Substitutions in a minibinder against a GvpL/GvpF family gas vesicle protein

A phenylalanine on one of two neighbouring target helices marked the binding site, where it lay among small and aliphatic side chains bordered by polar and charged ones. The target was a GvpL/GvpF family gas vesicle protein from an unclassified Streptomyces, and the binder was a helical minibinder of 74 residues.

Target sequence: MRTVSREEDRADRAGTVYTYALTLKDHPLRLDGLSGVGAPPAPLRTVPAGPLYAVVSDVSEVPHPTERDIGAHHDVQQRLMEGGVALPLRFGAAALDDDAVRSAVEEHADDYAERLRELDGCVEYSLKAAQEAGQPDDHVRDGEADSEAGSRPGELGAQDAQPRLEAVASGVTEAFRPFTQEVKPGAPSAGDFLSVSFLVSSDQDELFIASEMSLAHQMGEDFDFRLHGPLPPYSFT

Starting binder sequence: MKVELTEKEREIVEKLFEKDFGLDPKDPKNYEEYLYQAKLIKYLLTSDKPLEEKERIIRFFMPNIYEEVKKYIN

Folding the sequences together gives this model.
């Protein structure tokens, strides 16, 4: 009847260990209620690897990137990053067994552990800025870069608003640097001239916020600054 | 947030806050702004960072009172 031998089950399953993320061993984990990748959804567990845990599932084969499995992968990572510091891995990170996971992680374990310790106790802030509505601007805003670039390439050094705004963005970014651990500039969305992420340790969080409030006081008539955070340090992993 | 100030530091912070924000530092409605600026000024008064770094911070974040703040840092 119903019984399938353990040897036949193992051969049919040709196991794979699917990895979501790495953590330090003091991470609270708090994975209750989450489902992993696979059909049926695989349970979550850990594999110790030197100073780290790998958060993994046992799967019968490497999952194809279905919407459900991509979502499960990201949900595990999000839970881990909200509870403590974690390094998320890309979808599809899998190994033959626990020893293979351990070996792959241990190849770079000192670097991973150092990065996790650098991020521990830090939060991310995202700062974006646009000019206030109705602020005077050179015609660059009206003519956009294409028309300015076509008008005077290199000769008079076209005086448009884009270089001035880039200088403001750089100045703001550099002014915050003493209060931050790391800075990651991004590409601004339409309408913005600044988009930057800051990694801020708990030691400097209050100074960072005080500086942002001072910036908003000093520059808020000319620029619309928008600070978002504290967030887990997604941009820095 | 909390900021511990000596009596001398409090007098400095209140003067600078009123000058920079144009707000009464003793009005409870201004308490949050006062505490944030007090934190930044306390840092500038007590930090062992190079003077050039402190001057850049003041110039960028408190330009309207740059000369006033500069009198107190060394």
């Amino acid at each position: 009847m119903r019984t399938v031998s353990r040897e036949e089950d193992r051969a049919d399953r040709a196991g794979t260990v699917y990895t979501y993320a790495l953590t330090l061993k003091d991470h609270p984990l708090r994975l209750d209620g989450l489902s992993g990748v696979g059909a049926p959804p695989a349970p979550l567990r850990t594999v110790p690897a030197g100073p780290l845990y790998a958060v993994v599932s046992d799967v019968s084969e490497v999952p194809h990137p279905t919407e459900r499995d991509i979502g499960a992968h990201h949900d595990v990572q999000q839970r881990l990053m909200e509870g403590g510091v974690a390094l998320p891995l890309r979808f599809g990170a899998a190994a033959l067994d626990d020893d293979a996971v351990r070996s792959a992680v241990e190849e770079h374990a000192d670097d991973y552990a150092e990065r996790l310790r650098e991020l521990d106790g830090c939060v991310e802030y995202s700062l974006k800025a646009a000019q206030e509505a109705g602020q005077p601007d050179d015609h660059v805003r009206d003519g956009e870069a294409d028309s300015e670039a076509g008008s005077r390439p290199g000769e008079l050094g076209a005086q448009d608003a884009q270089p001035r705004l880039e200088a403001v963005a750089s100045g703001v970014t550099e002014a915050f640097r003493p209060f931050t651990q790391e800075v990651k500039p991004g590409a601004p969305s339409a309408g913005d001239f600044l988009s930057v992420s800051f990694l801020v340790s708990s030691d400097q969080d209050e100074l960072f916020i005080a500086s942002e409030m001072s910036l908003a006081h000093q520059m808020g008539e000319d620029f619309d600054f928008r600070l978002h955070g504290p967030l887990p340090p997604y941009s820095f992993t | 947030m909390k900021v511990e100030l000596t009596e001398k530091e409090r007098e400095i912070v209140e003067k600078l806050f009123e000058k920079d924000f144009g707000l009464d530092p003793k009005d409870p409605k201004n308490y949050e702004e006062y505490l944030y600026q007090a934190k930044l000024i306390k840092y500038l008064l007590t930090s062992d960072k190079p003077l050039e770094e402190k001057e850049r911070i003041i110039r960028f974040f408190m330009p309207n009172i740059y000369e006033e703040v500069k009198k107190y840092i060394n």

All structures, and the effect of every substitution, were computed rather than measured. Each variant was made from the running best, initially the starting design, and compared with it. Below, residues numbered up to 74 belong to the binder, and those numbered 171 or higher to the target.

(1) E33K reversed the charge of a glutamate in binder helix 2 that lay against target M213. The predicted effect on affinity was beneficial, and the substitution was carried forward. The lysine made no consistent contact with the target in this model, so the contacts did not explain the gain. A more favourable overall charge balance was one possibility.

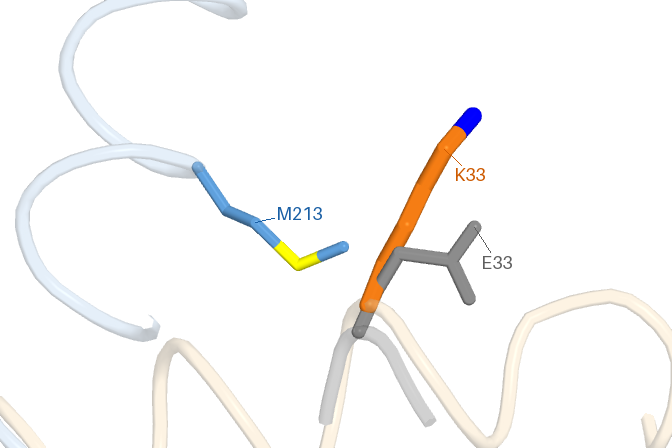
E33K beside target M213, with the old side chain in gray, the new one in orange and the target in blue. Dashes in these pictures mark polar contacts in a single prediction; the discussion ignores those that don't recur across predictions.

(2) Y36V placed a small, branched side chain in helix 2, where the tyrosine had covered target I209, A210 and M213. The prediction was that this variant may well bind far less tightly than the running best, and it was dropped. No reliable bound arrangement emerged. Valine was probably too short to span this nonpolar patch, and it is also less suited to a helix.

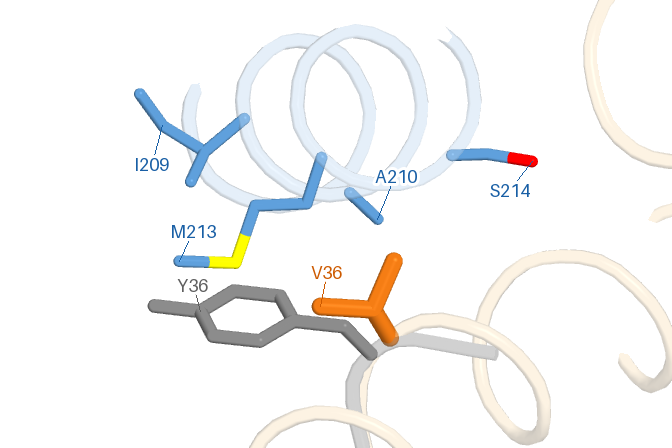
Y36V laid onto the earlier design's pose, with target I209, A210, M213 and S214.

(3) F60L exchanged an aromatic ring for a smaller aliphatic group in helix 3, at a position that rested on target G171, V172, A175 and L215. With the running best as the baseline, it sharply lowered predicted affinity, so F60 stayed. The variant could not be placed on the target with confidence. Glycine and alanine leave a shallow hollow on a helix face, which a broad ring plausibly filled better than leucine.

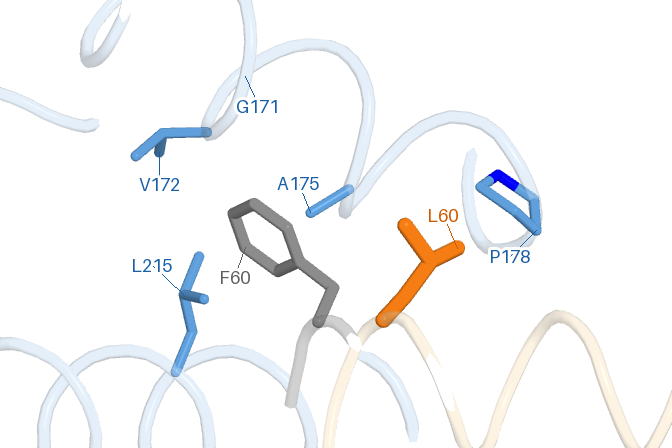
F60L with target G171, V172, A175, P178 and L215.

(4) E53D shortened a helix 3 glutamate that only grazed target P178, leaving its charge intact. Versus the running best, the variant was predicted to be much the weaker binder and was discarded. Its position on the target was uncertain. So slight a contact did not account for so large a loss, although the lower helix propensity of aspartate may have unsettled helix 3.

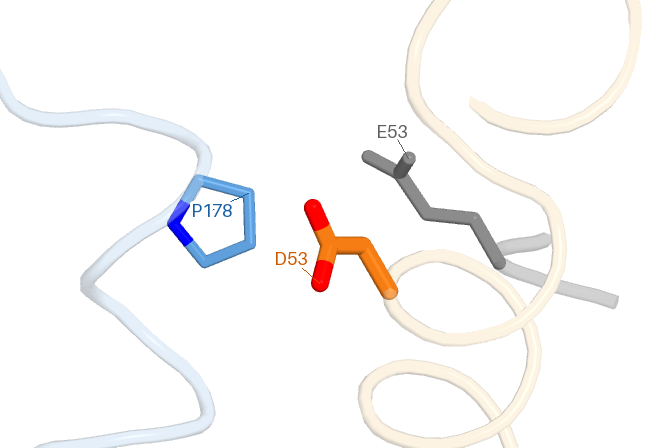
E53D beside target P178.

(5) K39R kept the positive charge of a helix 2 lysine that formed a salt bridge with target E206 and lay against L207 and A210. Engineered into the running best, it loosened modelled binding and was not kept. Arginine retained these contacts, and binder I57 reached target P178. However, binder M1 left E206, and binder D20 lost its hydrogen bonds to H217 and Q218. Accommodating the bulkier charged group may have disturbed the edges of the interface.

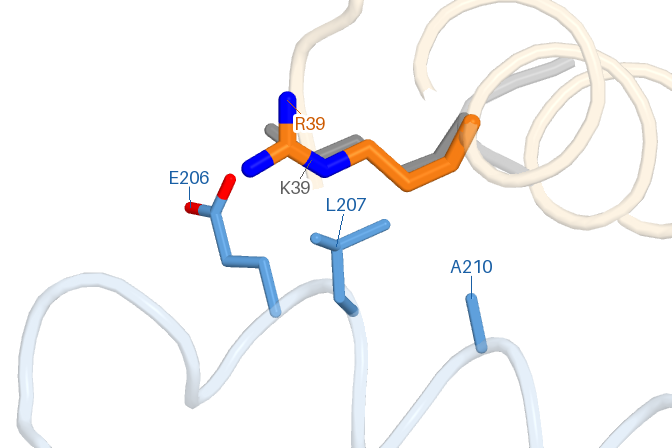
K39R with target E206, L207 and A210.

(6) M62P put a proline in the loop after helix 3, where methionine had lightly touched target S214 and Q218. In silico, affinity declined steeply relative to the running best, which remained unchanged. The proline settled against Q218, and helix 2 gained contacts: Y36 met target E206, L40 met A210, and Q37 formed a hydrogen bond to the A210 backbone. Meanwhile, binder F61 lost its hold on target A175, F176 and F179. The restricted backbone of proline probably pulled this adjacent ring out of place.

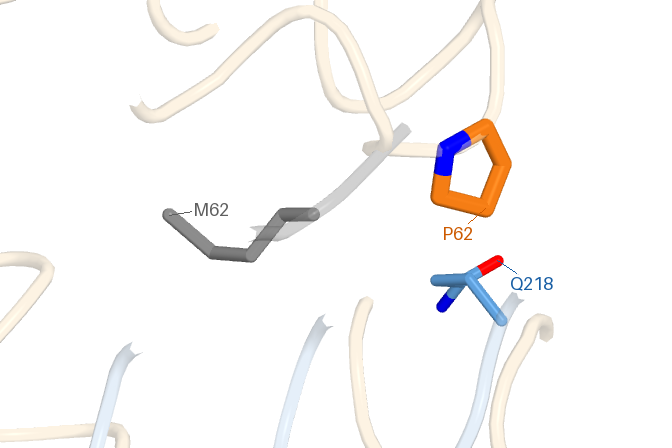
M62P beside target Q218, with the old binder laid onto the new pose.

(7) M62L replaced the same loop methionine, at the fringe of target S214 and Q218, with leucine. The computed effect on affinity was favourable, and M62L joined E33K in the running best. Leucine touched those target residues just as lightly, while binder D20 gained a hydrogen bond to H217. The benefit seemed indirect: leucine may have steadied the loop without the backbone restriction imposed by proline.

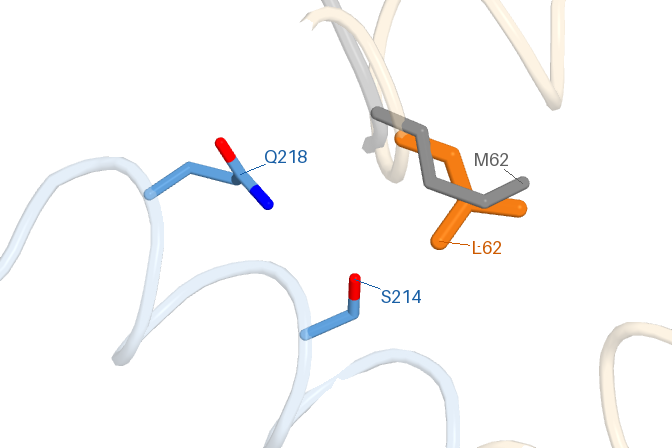
M62L with target S214 and Q218.

(8) F21L removed the aromatic ring from a helix 1 residue that leaned on target H217. Taken alone, the substitution was expected to give weaker binding than the running best, and F21 was retained. Leucine still reached H217, but a hydrogen bond from binder D20 to that histidine disappeared. So did a contact with target M213 that binder K33 had acquired by this stage. The larger, flat ring probably held this edge of the interface in better register.

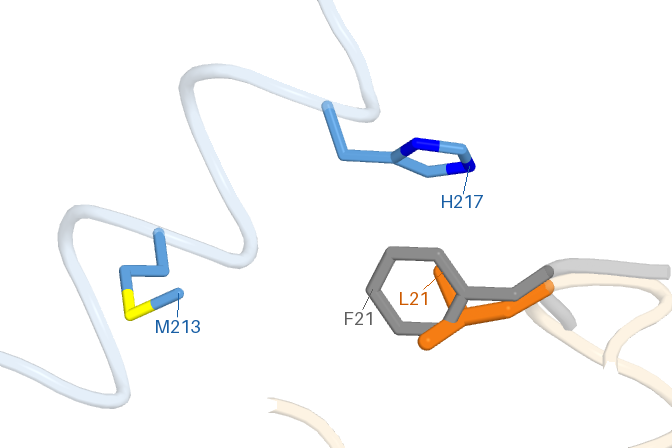
F21L with target M213 and H217.

(9) M1H changed the binder's N-terminal residue, which lay against target E206. Predicted affinity stayed at about the baseline set by the running best, and methionine was kept. Histidine only brushed E206. Chain ends are often mobile, and this contact probably contributed little.

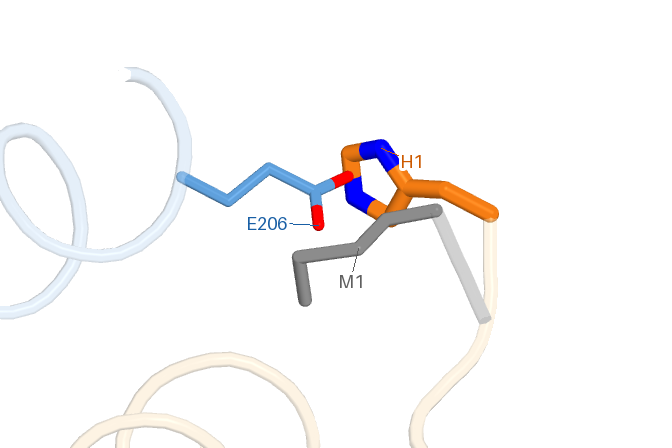
M1H beside target E206.

(10) L62P and P63E together moved the loop proline one position earlier and added a negative charge. Binder L62 had skimmed target S214 and Q218, and P63 had rested on Q218. The models made this variant a far weaker binder than the running best, and neither substitution was adopted. P62 took up contact with Q218, whereas E63 found no stable partner. Binder Y36, L40 and E53 gained contacts with target E206, A210 and P178, respectively, but F61 again parted from A175, F176 and F179. The resemblance to variant 6 implicated proline at position 62, leaving the effect of P63E unresolved.

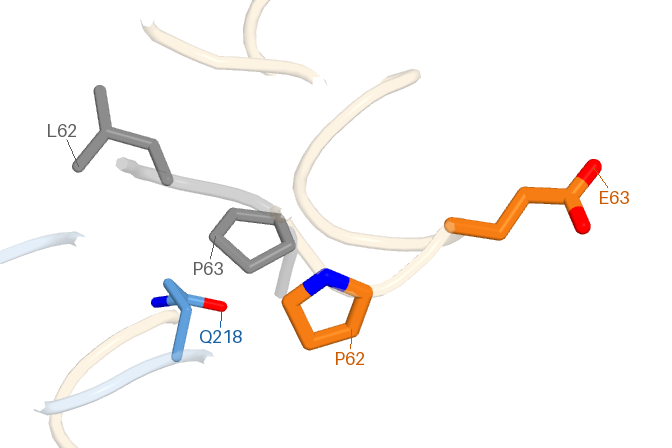
L62P and P63E beside target Q218, with the old binder laid onto the new pose.

(11) F61Y added a hydroxyl to the helix 3 residue that nestled among target A175, F176, F179, S211 and L215 and made a backbone hydrogen bond to S214. Introduced into the running best, it greatly loosened predicted binding and was rejected. The modelling gave no dependable complex. This largely nonpolar pocket probably lacked either room for the hydroxyl or a suitably placed partner for it.

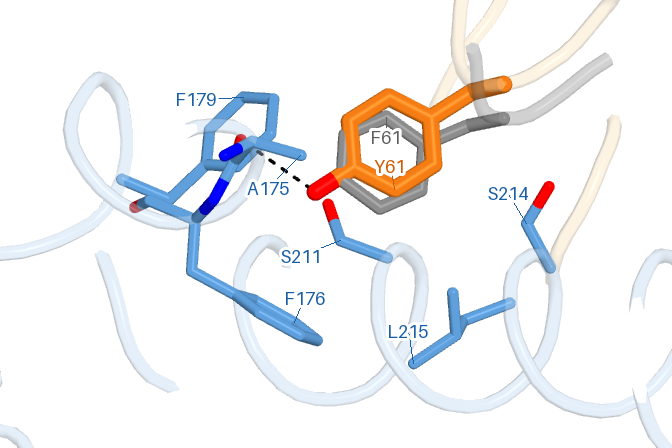
F61Y with target A175, F176, F179, S211, S214 and L215.

(12) K39E reversed the charge of the helix 2 lysine paired with target E206. Computed affinity fell far below that of the running best, so the lysine stayed. The glutamate remained against E206, the binder shifted on the target, and binder Y43 lost contact with F179. Replacing a salt bridge with repulsion between neighbouring carboxylates was the likely cause.

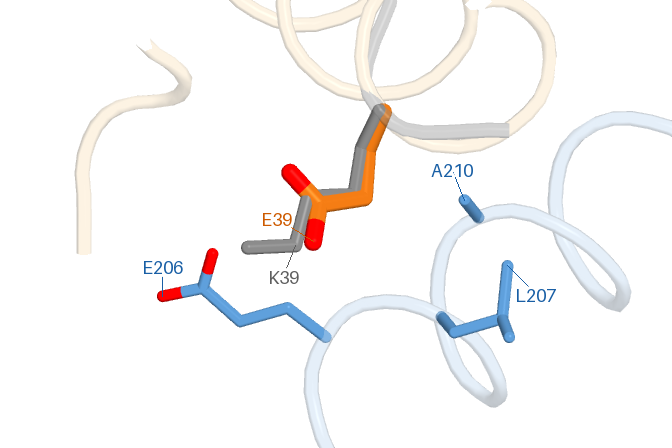
K39E with target E206, L207 and A210.

(13) K39F substituted an uncharged aromatic ring for the same salt-bridging lysine. The expected effect on affinity was strongly detrimental, and the variant was set aside. Phenylalanine lay against target E206 but could not pair with its charge. Binder D20 also lost its hydrogen bonding to H217, and K33 left M213. Together with variants 5 and 12, this suggested that position 39 needed a positive charge, preferably on the slimmer lysine.

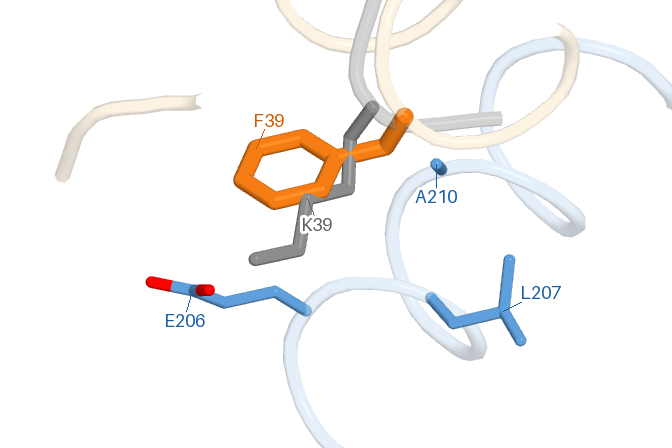
K39F with target E206, L207 and A210.

(14) F60L and F61S removed both adjacent rings from helix 3. F60 had covered target G171, V172, A175 and L215, while F61 had occupied the pocket beside F176 and F179. By prediction, the variant may well bind much less tightly than the running best, and it was not pursued. No credible binding mode was found. Because F60L alone had already caused a large predicted loss, the share due to F61S was unknown, although serine would be expected to leave the pocket mostly empty.

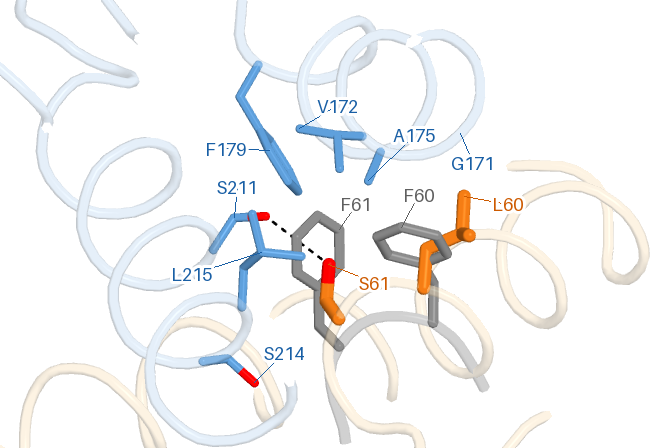
F60L and F61S with target G171, V172, A175, F179, S211, S214 and L215.

(15) Q37F and L40F introduced two aromatic rings into helix 2. Q37 had made no lasting target contact, and L40 had only just reached target F179, L207, A210, S211 and S214. Against the running best, the pair raised predicted affinity, and both were carried forward. F40 now pressed against the residues that leucine had grazed, whereas F37 merely brushed M213. Binder Y36 gained contact with E206, although a D20 hydrogen bond to H217 and the F61 backbone hydrogen bond to S214 were lost. Fuller packing at position 40 was a plausible explanation, but neither substitution was tested alone, so the gain could be assigned only to the pair.

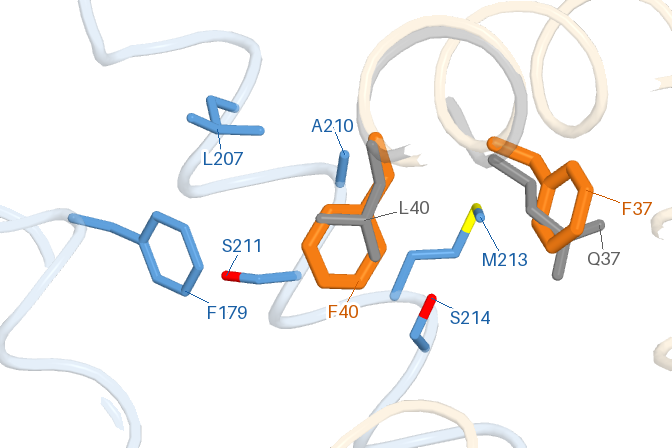
Q37F and L40F with target F179, L207, A210, S211, M213 and S214.

The best design overall was variant 15, which carried E33K, Q37F, L40F and M62L. It was predicted to bind far better than the starting design, and its interface was modelled with confidence.

Final binder sequence: MKVELTEKEREIVEKLFEKDFGLDPKDPKNYEKYLYFAKFIKYLLTSDKPLEEKERIIRFFLPNIYEEVKKYIN

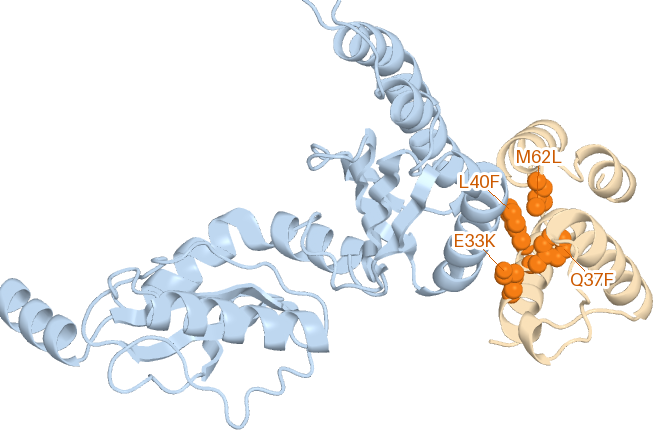
The final complex, with the target in pale blue, the binder in pale orange and the side chains that differ from the start as orange spheres.

For this target, the predictions favoured a binder with an aromatic interface: phenylalanine at 61 in the pocket lined by target A175, F176, F179 and L215, phenylalanine at 60 over G171 and V172, and tyrosine at 36 across I209, A210 and M213. Phenylalanines at 37 and 40 were favoured as a pair, with 40 making the closer contact. Binder Y43 and I57 also lay against target F179 but were never varied. Around this core, the models preferred lysine at 39 to pair with target E206, phenylalanine at 21 against H217, lysine at 33 and leucine at 62, while position 1 tolerated histidine. They argued against smaller aliphatic residues at 21, 36 or 60, a ring hydroxyl at 61, arginine and especially a loss of positive charge at 39, aspartate at 53, and proline at 62.